Q: An arginine in the target's last helix meets several binder residues at once. What is the setting?

A: The target is a YlxR family protein from Actinomycetota, possibly one domain of it, and the binder is a nanobody. Every structure here is computed, and each change in binding reflects how a prediction model rates the interface, with nothing measured.

Q: The target reads: MTPRRTCIGCRRVRPQDELVRVARTAQGELVLSRRQPGRGAWLCPGSPVCLAAAERRGGFARALRASVSAEAVATLRERLGA

The starting nanobody reads: QVQLVESGGGLVQPGGSLRLSCAASGFTVRSYSMAWFRQAPGKEREGVSWLFPDTTAATYVDSVKDRFTISRHNANNTVYLQMNMLKPEDTAIYYCAAAKEPPYIRDPNSYEYWGQGTQVTVSS

A model of the two together, with the target as the first chain:
């Protein structure tokens, strides 16, 4: 059974195989990684709406329990093609 | 030695379907970012669809949404692109691409490995 995770944008619960994991590096960059240690934020792939909602509501900082700069989110948006 | 080999291209009428295959060797497709790009005559190579590592999560360029499906079959180390409701505008050489490090998914320069391409022609 695949663990289920909540998208930090739309707040819907989905199997984690249907989501991407965003992690924060020690330098404060947001990366897509299942291997980066620490907390993860889960997000619907290819959804500019979910990304924008997560940013607007402080969802990255809350899920990652760390500050998240606007630049870090902007770089993530470019990586995701949103 | 890393190799990507595309197959499954061909000539099809508008509205038809094709399934492209990208057989990989020298790495495990499960753990890589995998993508399909395409290049029409006289145009820049553009991203079509993307798979993220260790997940079934996928994304698509808007022009192919709901018509194309990318998938990964880990047992045979192959990525597929199911292409339905094909249009003349989909005519292009389709390339499989792979990156171990997280790429900027729309930037071809972010991908480490490429196949030689397979031609898809949708004749009107």
């Amino acid at each position: 059974m695949t663990p289920r995770r909540t998208c930090i944008g739309c707040r819907r619960v989905r199997p984690q195989d249907e989501l991407v994991r965003v992690a924060r590096t020690a330098q404060g960059e947001l990366v897509l990684s299942r291997r980066q240690p620490g907390r993860g934020a889960w997000l619907c792939p290819g959804s500019p709406v979910c990304l924008a909602a997560a940013e607007r509501r402080g969802g990255f900082a809350r899920a990652l329990r760390a500050s998240v700069s606007a630049e870090a989110v902007a770089t993530l948006r470019e990586r995701l093609g949103a | 030695q890393v190799q990507l080999v595309e197959s499954g291209g061909g000539l099809v009428q508008p509205g038809g379907s094709l399934r492209l295959s990208c057989a990989a060797s020298g790495f495990t497709v499960r753990s890589y970012s995998m993508a399909w790009f395409r290049q029409a005559p006289g145009k820049e190579r553009e991203g079509v669809s993307w798979l993220f590592p260790d997940t079934t999560a996928a994304t698509y360029v808007d022009s192919v949404k709901d018509r194309f499906t990318i998938s990964r079959h880990n047992a045979n180390n192959t990525v597929y692109l199911q292409m339905n409701m094909l249009k003349p505008e989909d005519t292009a050489i389709y390339y499989c691409a792979a990156a171990k490090e997280p790429p900027y998914i729309r930037d071809p320069n972010s991908y480490e490995y490429w196949g030689q391409g397979t031609q898809v022609t949708v004749s009107s």

Numbering sequentially along each chain, without an antibody scheme, how do they meet?

A: The binder's CDR3 loop gathers around that arginine, Arg79, and the neighbouring target residues Glu78, Leu80 and Gly81. Its CDR2 loop hydrogen-bonds to the target's Asp17, Leu19 and Arg34, and sets Phe52 against a nonpolar patch. Each variant mutates the binder and is compared with the running best, initially this design.

Q: What does Ile105 to Val do?

A: Predicted binding stays about the same, so the running best is unchanged. Isoleucine makes a backbone hydrogen bond with the target's Arg79 and lies against Arg79, Leu80 and Gly81. The shorter valine keeps only the packing on Arg79, a loss that goes unpenalized here.

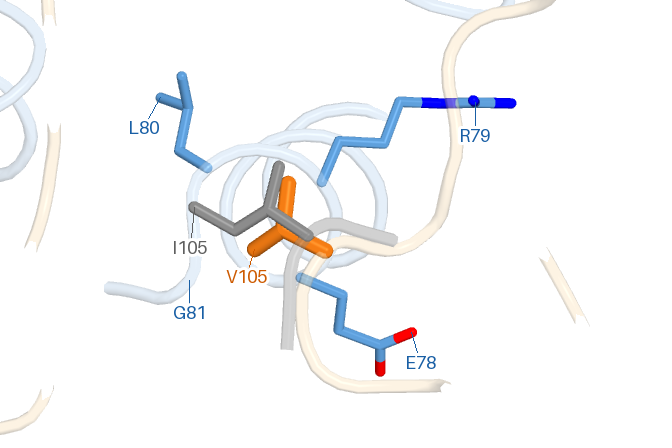
Ile105 to Val beside the target's Arg79, Leu80 and Gly81, with the old side chain gray, the new one orange and target residues blue. These views use one predicted model apiece and draw its polar contacts as dashes; the text follows the consensus of the predictions, so the two can differ.

Q: And Pro103 to Tyr with Tyr104 to Arg?

A: The model sees no real difference, and neither is kept. Tyr103 rests on the target's Arg79, which proline only grazes. Arg104 forms a salt bridge with Glu78 but gives up tyrosine's contact with Thr75 and Arg79, so gains and losses may cancel.

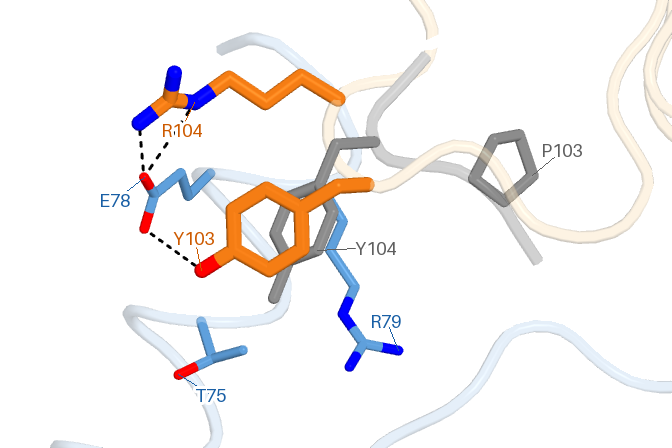
Pro103 to Tyr and Tyr104 to Arg near the target's Thr75, Glu78 and Arg79.

Q: What about Ala58 to Met with Ile105 to Glu?

A: The pair is predicted to weaken binding and is dropped. The model cannot place this variant reliably. Ala58 only brushes the target's Pro45, while Ile105 lies against Leu80. A charge beside that leucine could be costly, though the methionine may also be responsible.

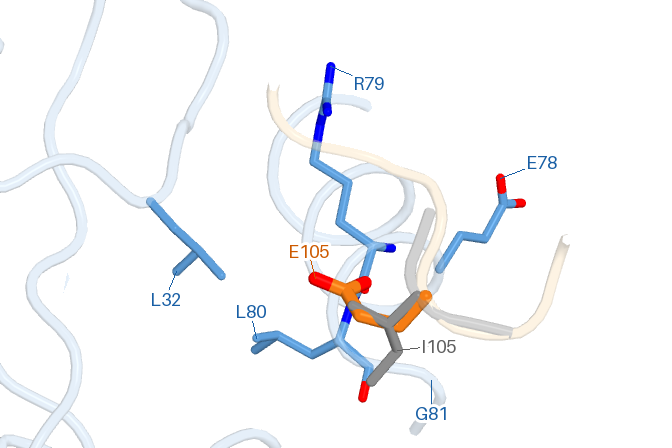
Ile105 to Glu, laid onto the earlier design's pose, by the target's Arg79, Leu80 and Gly81.

Q: How does Thr56 to His fare with Arg106 to Leu?

A: This variant is less likely to bind, by the model, and is set aside. Thr56 hydrogen-bonds to the backbone of the target's Asp17, and Arg106 to that of Gly81. Both polar contacts are put at risk, but with no dependable pose the cause remains open.

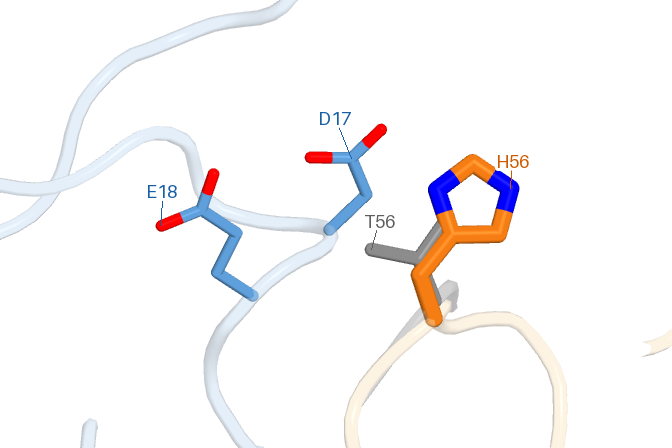
Thr56 to His near the target's Asp17 and Glu18.

Q: What happens with Phe52 to Ile?

A: It is expected to hurt, so phenylalanine stays. The ring spans the target's Val20, Leu32, Pro45 and Leu80, whereas the isoleucine variant finds no convincing pose. Being hydrophobic seems insufficient: a smaller, branched side chain probably cannot cover the same patch.

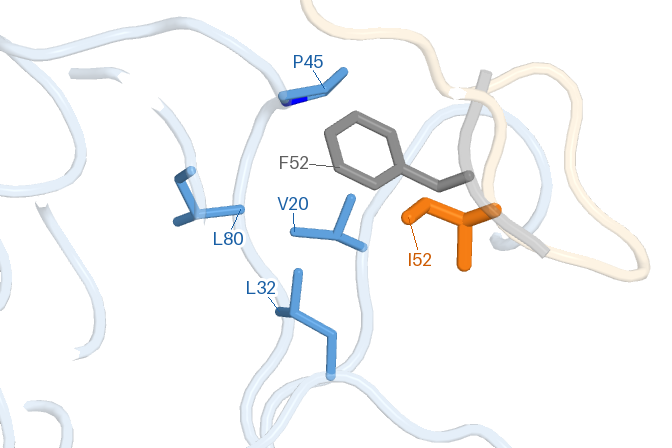
Phe52 to Ile among the target's Val20, Leu32, Pro45 and Leu80.

Q: And Tyr104 to Phe?

A: That is a predicted gain, and it becomes the running best. Both rings lie on the target's Thr75, Glu78 and Arg79, while the binder's Phe52 loses touch with Pro45. These contacts don't explain the gain, though shedding a hydroxyl with no evident partner might make the ring easier to bury.

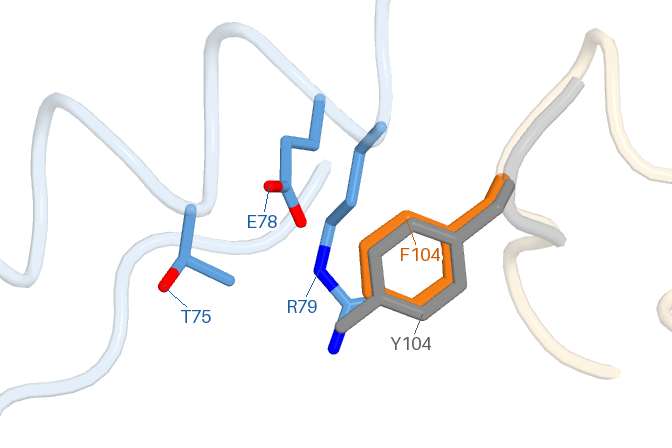
Tyr104 to Phe against the target's Thr75, Glu78 and Arg79.

Q: What comes of Thr56 to Lys with Phe104 to Gly?

A: Predicted binding holds roughly level, and the running best stands. Lys56 keeps the backbone-to-backbone bond with the target's Asp17 and adds a salt bridge to it. Gly104 hardly reaches Glu78 or Arg79, and the binder's Pro102 loses its hydrogen bond to Arg79. The new charge pair may offset the missing ring.

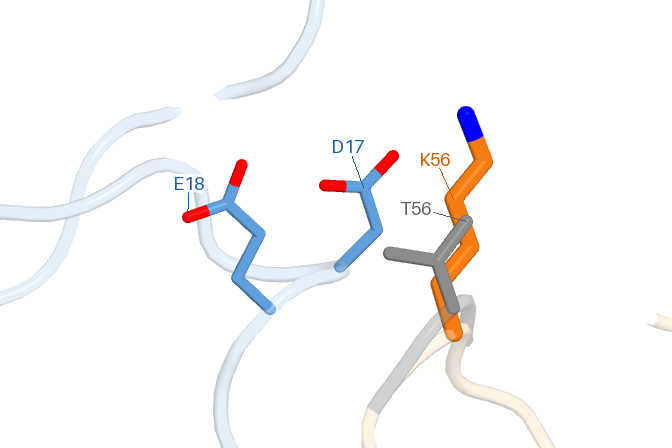
Thr56 to Lys beside the target's Asp17 and Glu18.

Q: What about Pro53 to Ala with Asp54 to Glu?

A: Together they are predicted to strengthen binding, and both carry forward. Pro53 skims the target's Arg34, and alanine makes no lasting contact. Glu54, like aspartate, has a backbone hydrogen bond to Arg34 and a salt bridge with Arg35. Elsewhere, the binder's Phe52 meets Pro45 and Pro102 reaches Leu32, while Thr55 loses a bond to Asp17. The loops may settle better, but neither mutation can be credited alone.

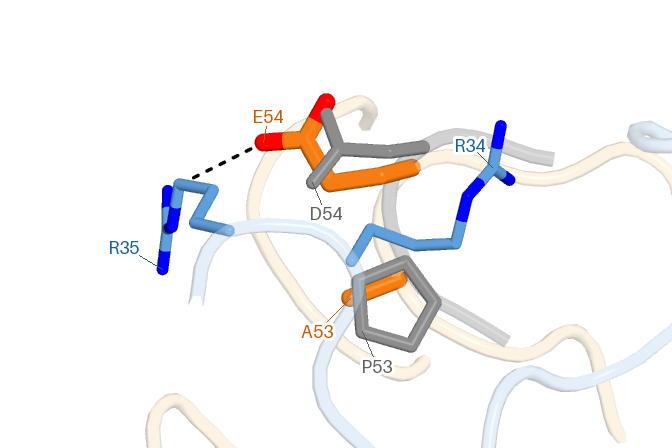
Pro53 to Ala and Asp54 to Glu near the target's Arg34 and Arg35.

Q: How about Phe52 to Tyr?

A: The model predicts a loss, and the mutation is discarded. Tyrosine touches the same target residues, Val20, Leu32, Pro45 and Leu80. Its hydroxyl is presumably unwelcome in such nonpolar surroundings, where it would shed water without a replacement partner.

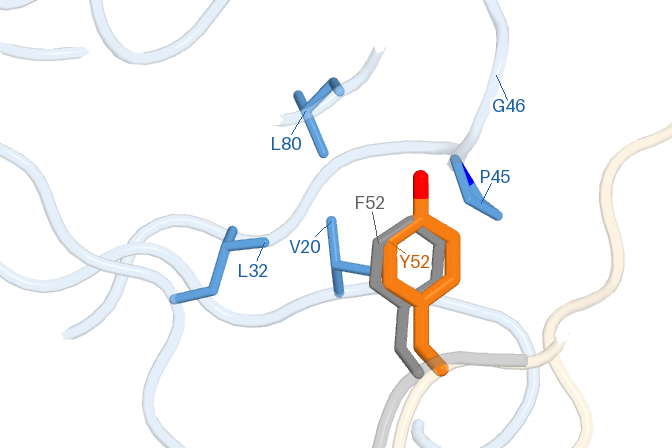
Phe52 to Tyr among the target's Val20, Leu32, Pro45 and Leu80.

Q: And Thr55 to Arg with Ile105 to Val?

A: Binding is predicted to weaken sharply, so neither stays. No trustworthy pose emerges. Thr55 sits loosely near the target's Asp17, Leu19 and Arg34, and a new arginine could crowd or repel Arg34. Val105 is tolerated in the starting design, which casts suspicion on Arg55, although the background now differs.

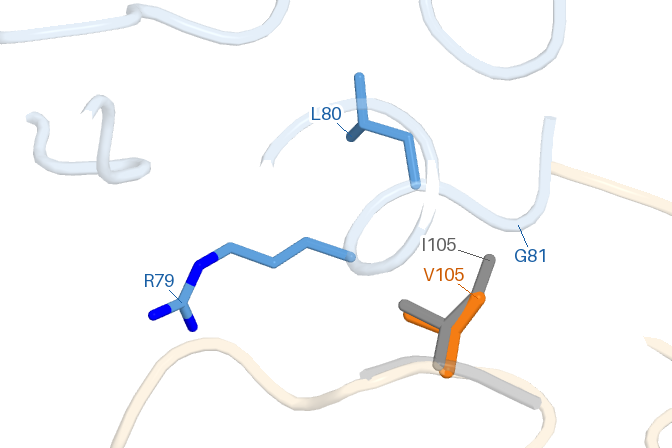
Ile105 to Val, laid onto the earlier design's pose, by the target's Arg79, Leu80 and Gly81.

Q: What does Pro102 to Ile do with Phe104 to Leu?

A: The result is a large predicted loss, and the running best remains. Ile102 touches the target's Leu32 and Ser33 but lacks proline's backbone hydrogen bond to Arg79. Leu104 keeps Glu78 and Arg79 and loses Thr75. Both changes may loosen CDR3's hold on the helix.

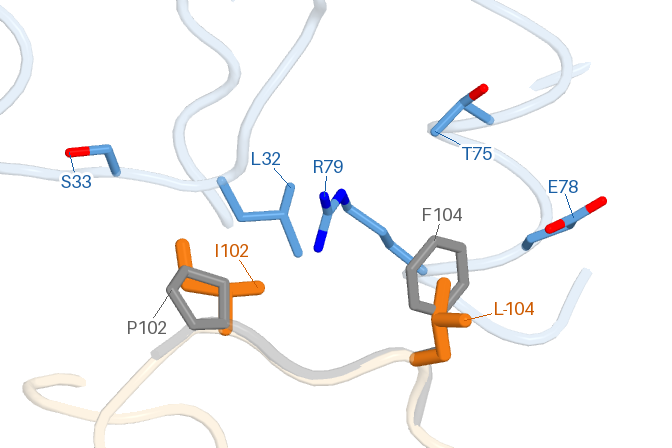
Pro102 to Ile and Phe104 to Leu with the target's Leu32, Ser33, Thr75, Glu78 and Arg79.

Q: And Thr59 to Ser?

A: It makes little predicted difference, and threonine stays. Threonine is only just in reach of the target's Pro45 and Gly46, and serine of Gly46 alone, so there seems little contact to lose.

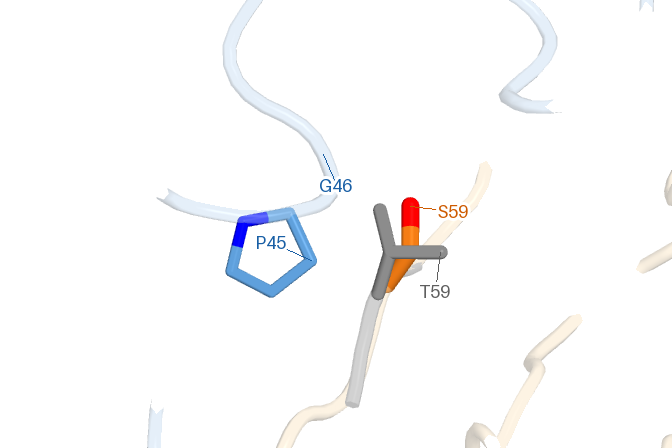
Thr59 to Ser near the target's Pro45 and Gly46.

Q: What about Phe104 to Ala with Ile105 to Leu?

A: They are expected to hurt and are not kept. Ala104 retains the target's Arg79 but loses Thr75 and Glu78. Leu105 preserves the backbone bond with Arg79 and the contact with Leu80, but leaves Gly81. Thinner packing is a plausible cause, with no new salt bridge to compensate.

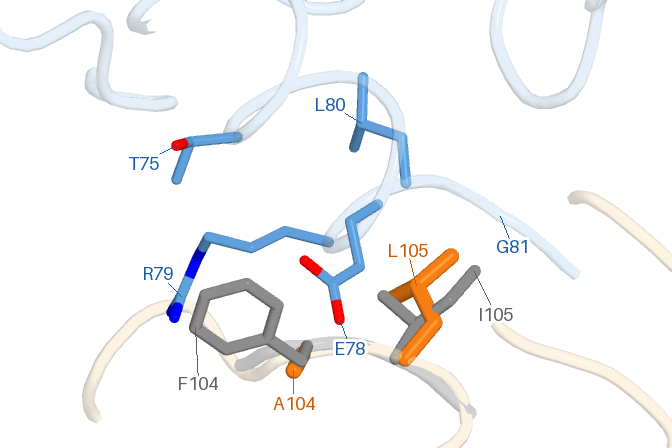
Phe104 to Ala and Ile105 to Leu along the target's Thr75 and Glu78 through Gly81.

Q: How does Ala53 to Leu turn out?

A: By the model, it is less likely to bind, so alanine remains. Neither residue has a steady contact with the target, which leaves the loss unexplained. The extra bulk might disturb CDR2 itself.

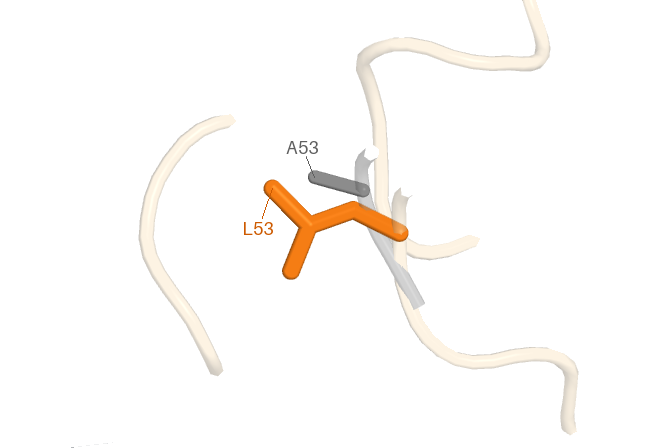
Ala53 to Leu, with no target residue close enough to be drawn.

Q: And Thr55 to Met with Thr59 to Val?

A: This pair is expected to help and becomes the running best. Where Thr55 makes only glancing contact, methionine stretches across the target's Val20, Arg21, Leu32, Ser33 and Arg34. Val59 settles onto Pro45 and Gly46. The added packing probably outweighs Phe52's lost contact with Pro45 and Leu80 and the loss of one bond from the binder's Thr56 to Asp17, though each mutation's share is unknown.

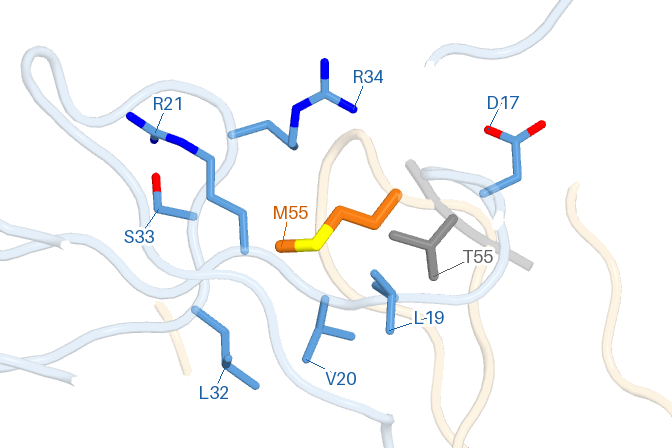
Thr55 to Met by the target's Val20, Arg21, Leu32, Ser33 and Arg34.

Q: What follows from Phe104 to Leu with Ile105 to Met?

A: A steep predicted loss follows, and both are dropped. The original residues cover the target's Thr75, Glu78, Arg79 and Leu80, while the variant cannot be positioned with confidence. Leu104 recurs from an earlier large loss, but again has a partner that could share the blame.

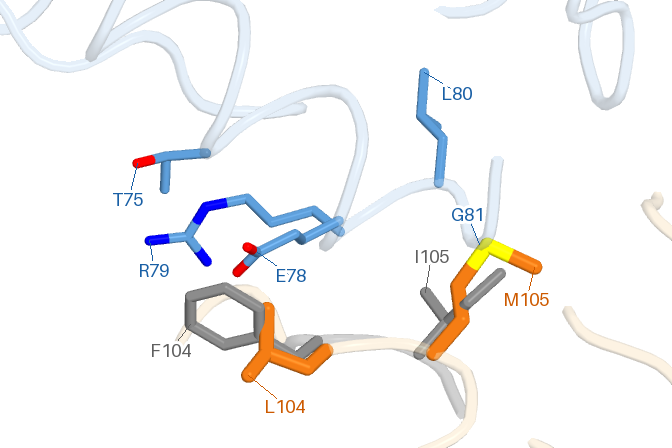
Phe104 to Leu and Ile105 to Met near the target's Thr75 and Glu78 through Gly81.

Q: What about Pro102 to Met?

A: It is predicted to strengthen binding, giving a new running best. Proline now rests only on the target's Val31. Methionine reaches Val31, Leu32, Arg79 and Leu80 and keeps the backbone hydrogen bond to Arg79, which the Ile102 variant lacks. Its long, flexible chain seems to fill the space between strand and helix, although the binder's Phe104, Ile105 and Arg106 each lose some contact.

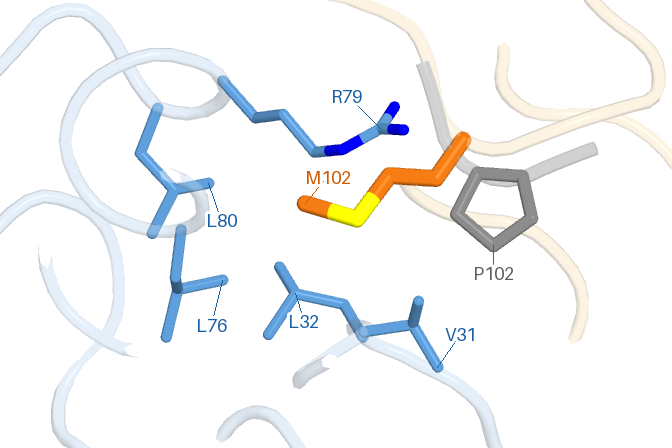
Pro102 to Met among the target's Val31, Leu32, Arg79 and Leu80.

Q: And Met55 to Val?

A: The prediction is weaker binding, so methionine stays. Valine touches the target's Glu18, Leu19 and Val20, giving up Arg21, Leu32, Ser33 and Arg34. The binder's Ala57 also loses its backbone bond with Asp17, though Thr56 regains one. Methionine's reach appears to matter.

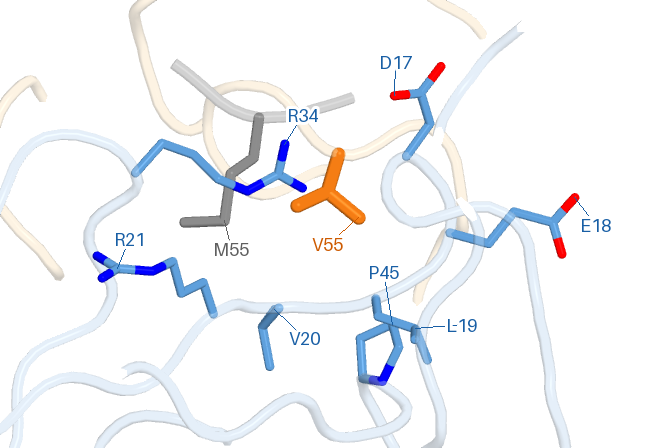
Met55 to Val with the target's Asp17 through Arg21, and Arg34.

Q: Which design is best overall?

A: The variant that adds Met102 to Ala53, Glu54, Met55, Val59 and Phe104. It has a confidently modelled interface and is predicted to bind far better than the start.

Its sequence is: QVQLVESGGGLVQPGGSLRLSCAASGFTVRSYSMAWFRQAPGKEREGVSWLFAEMTAAVYVDSVKDRFTISRHNANNTVYLQMNMLKPEDTAIYYCAAAKEMPFIRDPNSYEYWGQGTQVTVSS

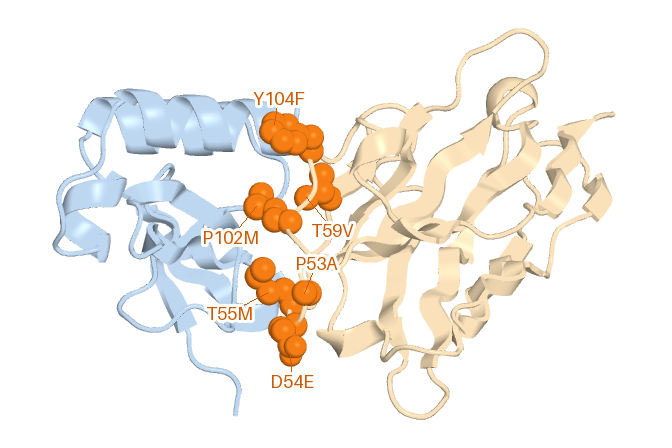
The whole final complex, target pale blue and binder pale orange, with side chains that differ from the start as orange spheres.

Q: What does this target want from a binder?

A: The predictions favor nonpolar packing around the target's Val20, Leu32 and Leu80. On the binder, that means phenylalanine at 52 and long, flexible methionines at 55 and 102. Phe104 and Ile105 suit the target's last helix, while backbone hydrogen bonds tie binder positions 102 and 105 to Arg79, and 56 and 57 to Asp17. Glu54 beside the target's Arg34 and Arg35, and Val59 on its Pro45, also fit, though each arrives with another mutation.

The model disfavors isoleucine or tyrosine at binder position 52, leucine at 53, valine at 55 and a return to tyrosine at 104. Arg55, Leu104 and Glu105 deserve caution, but the evidence against them comes only from paired mutations.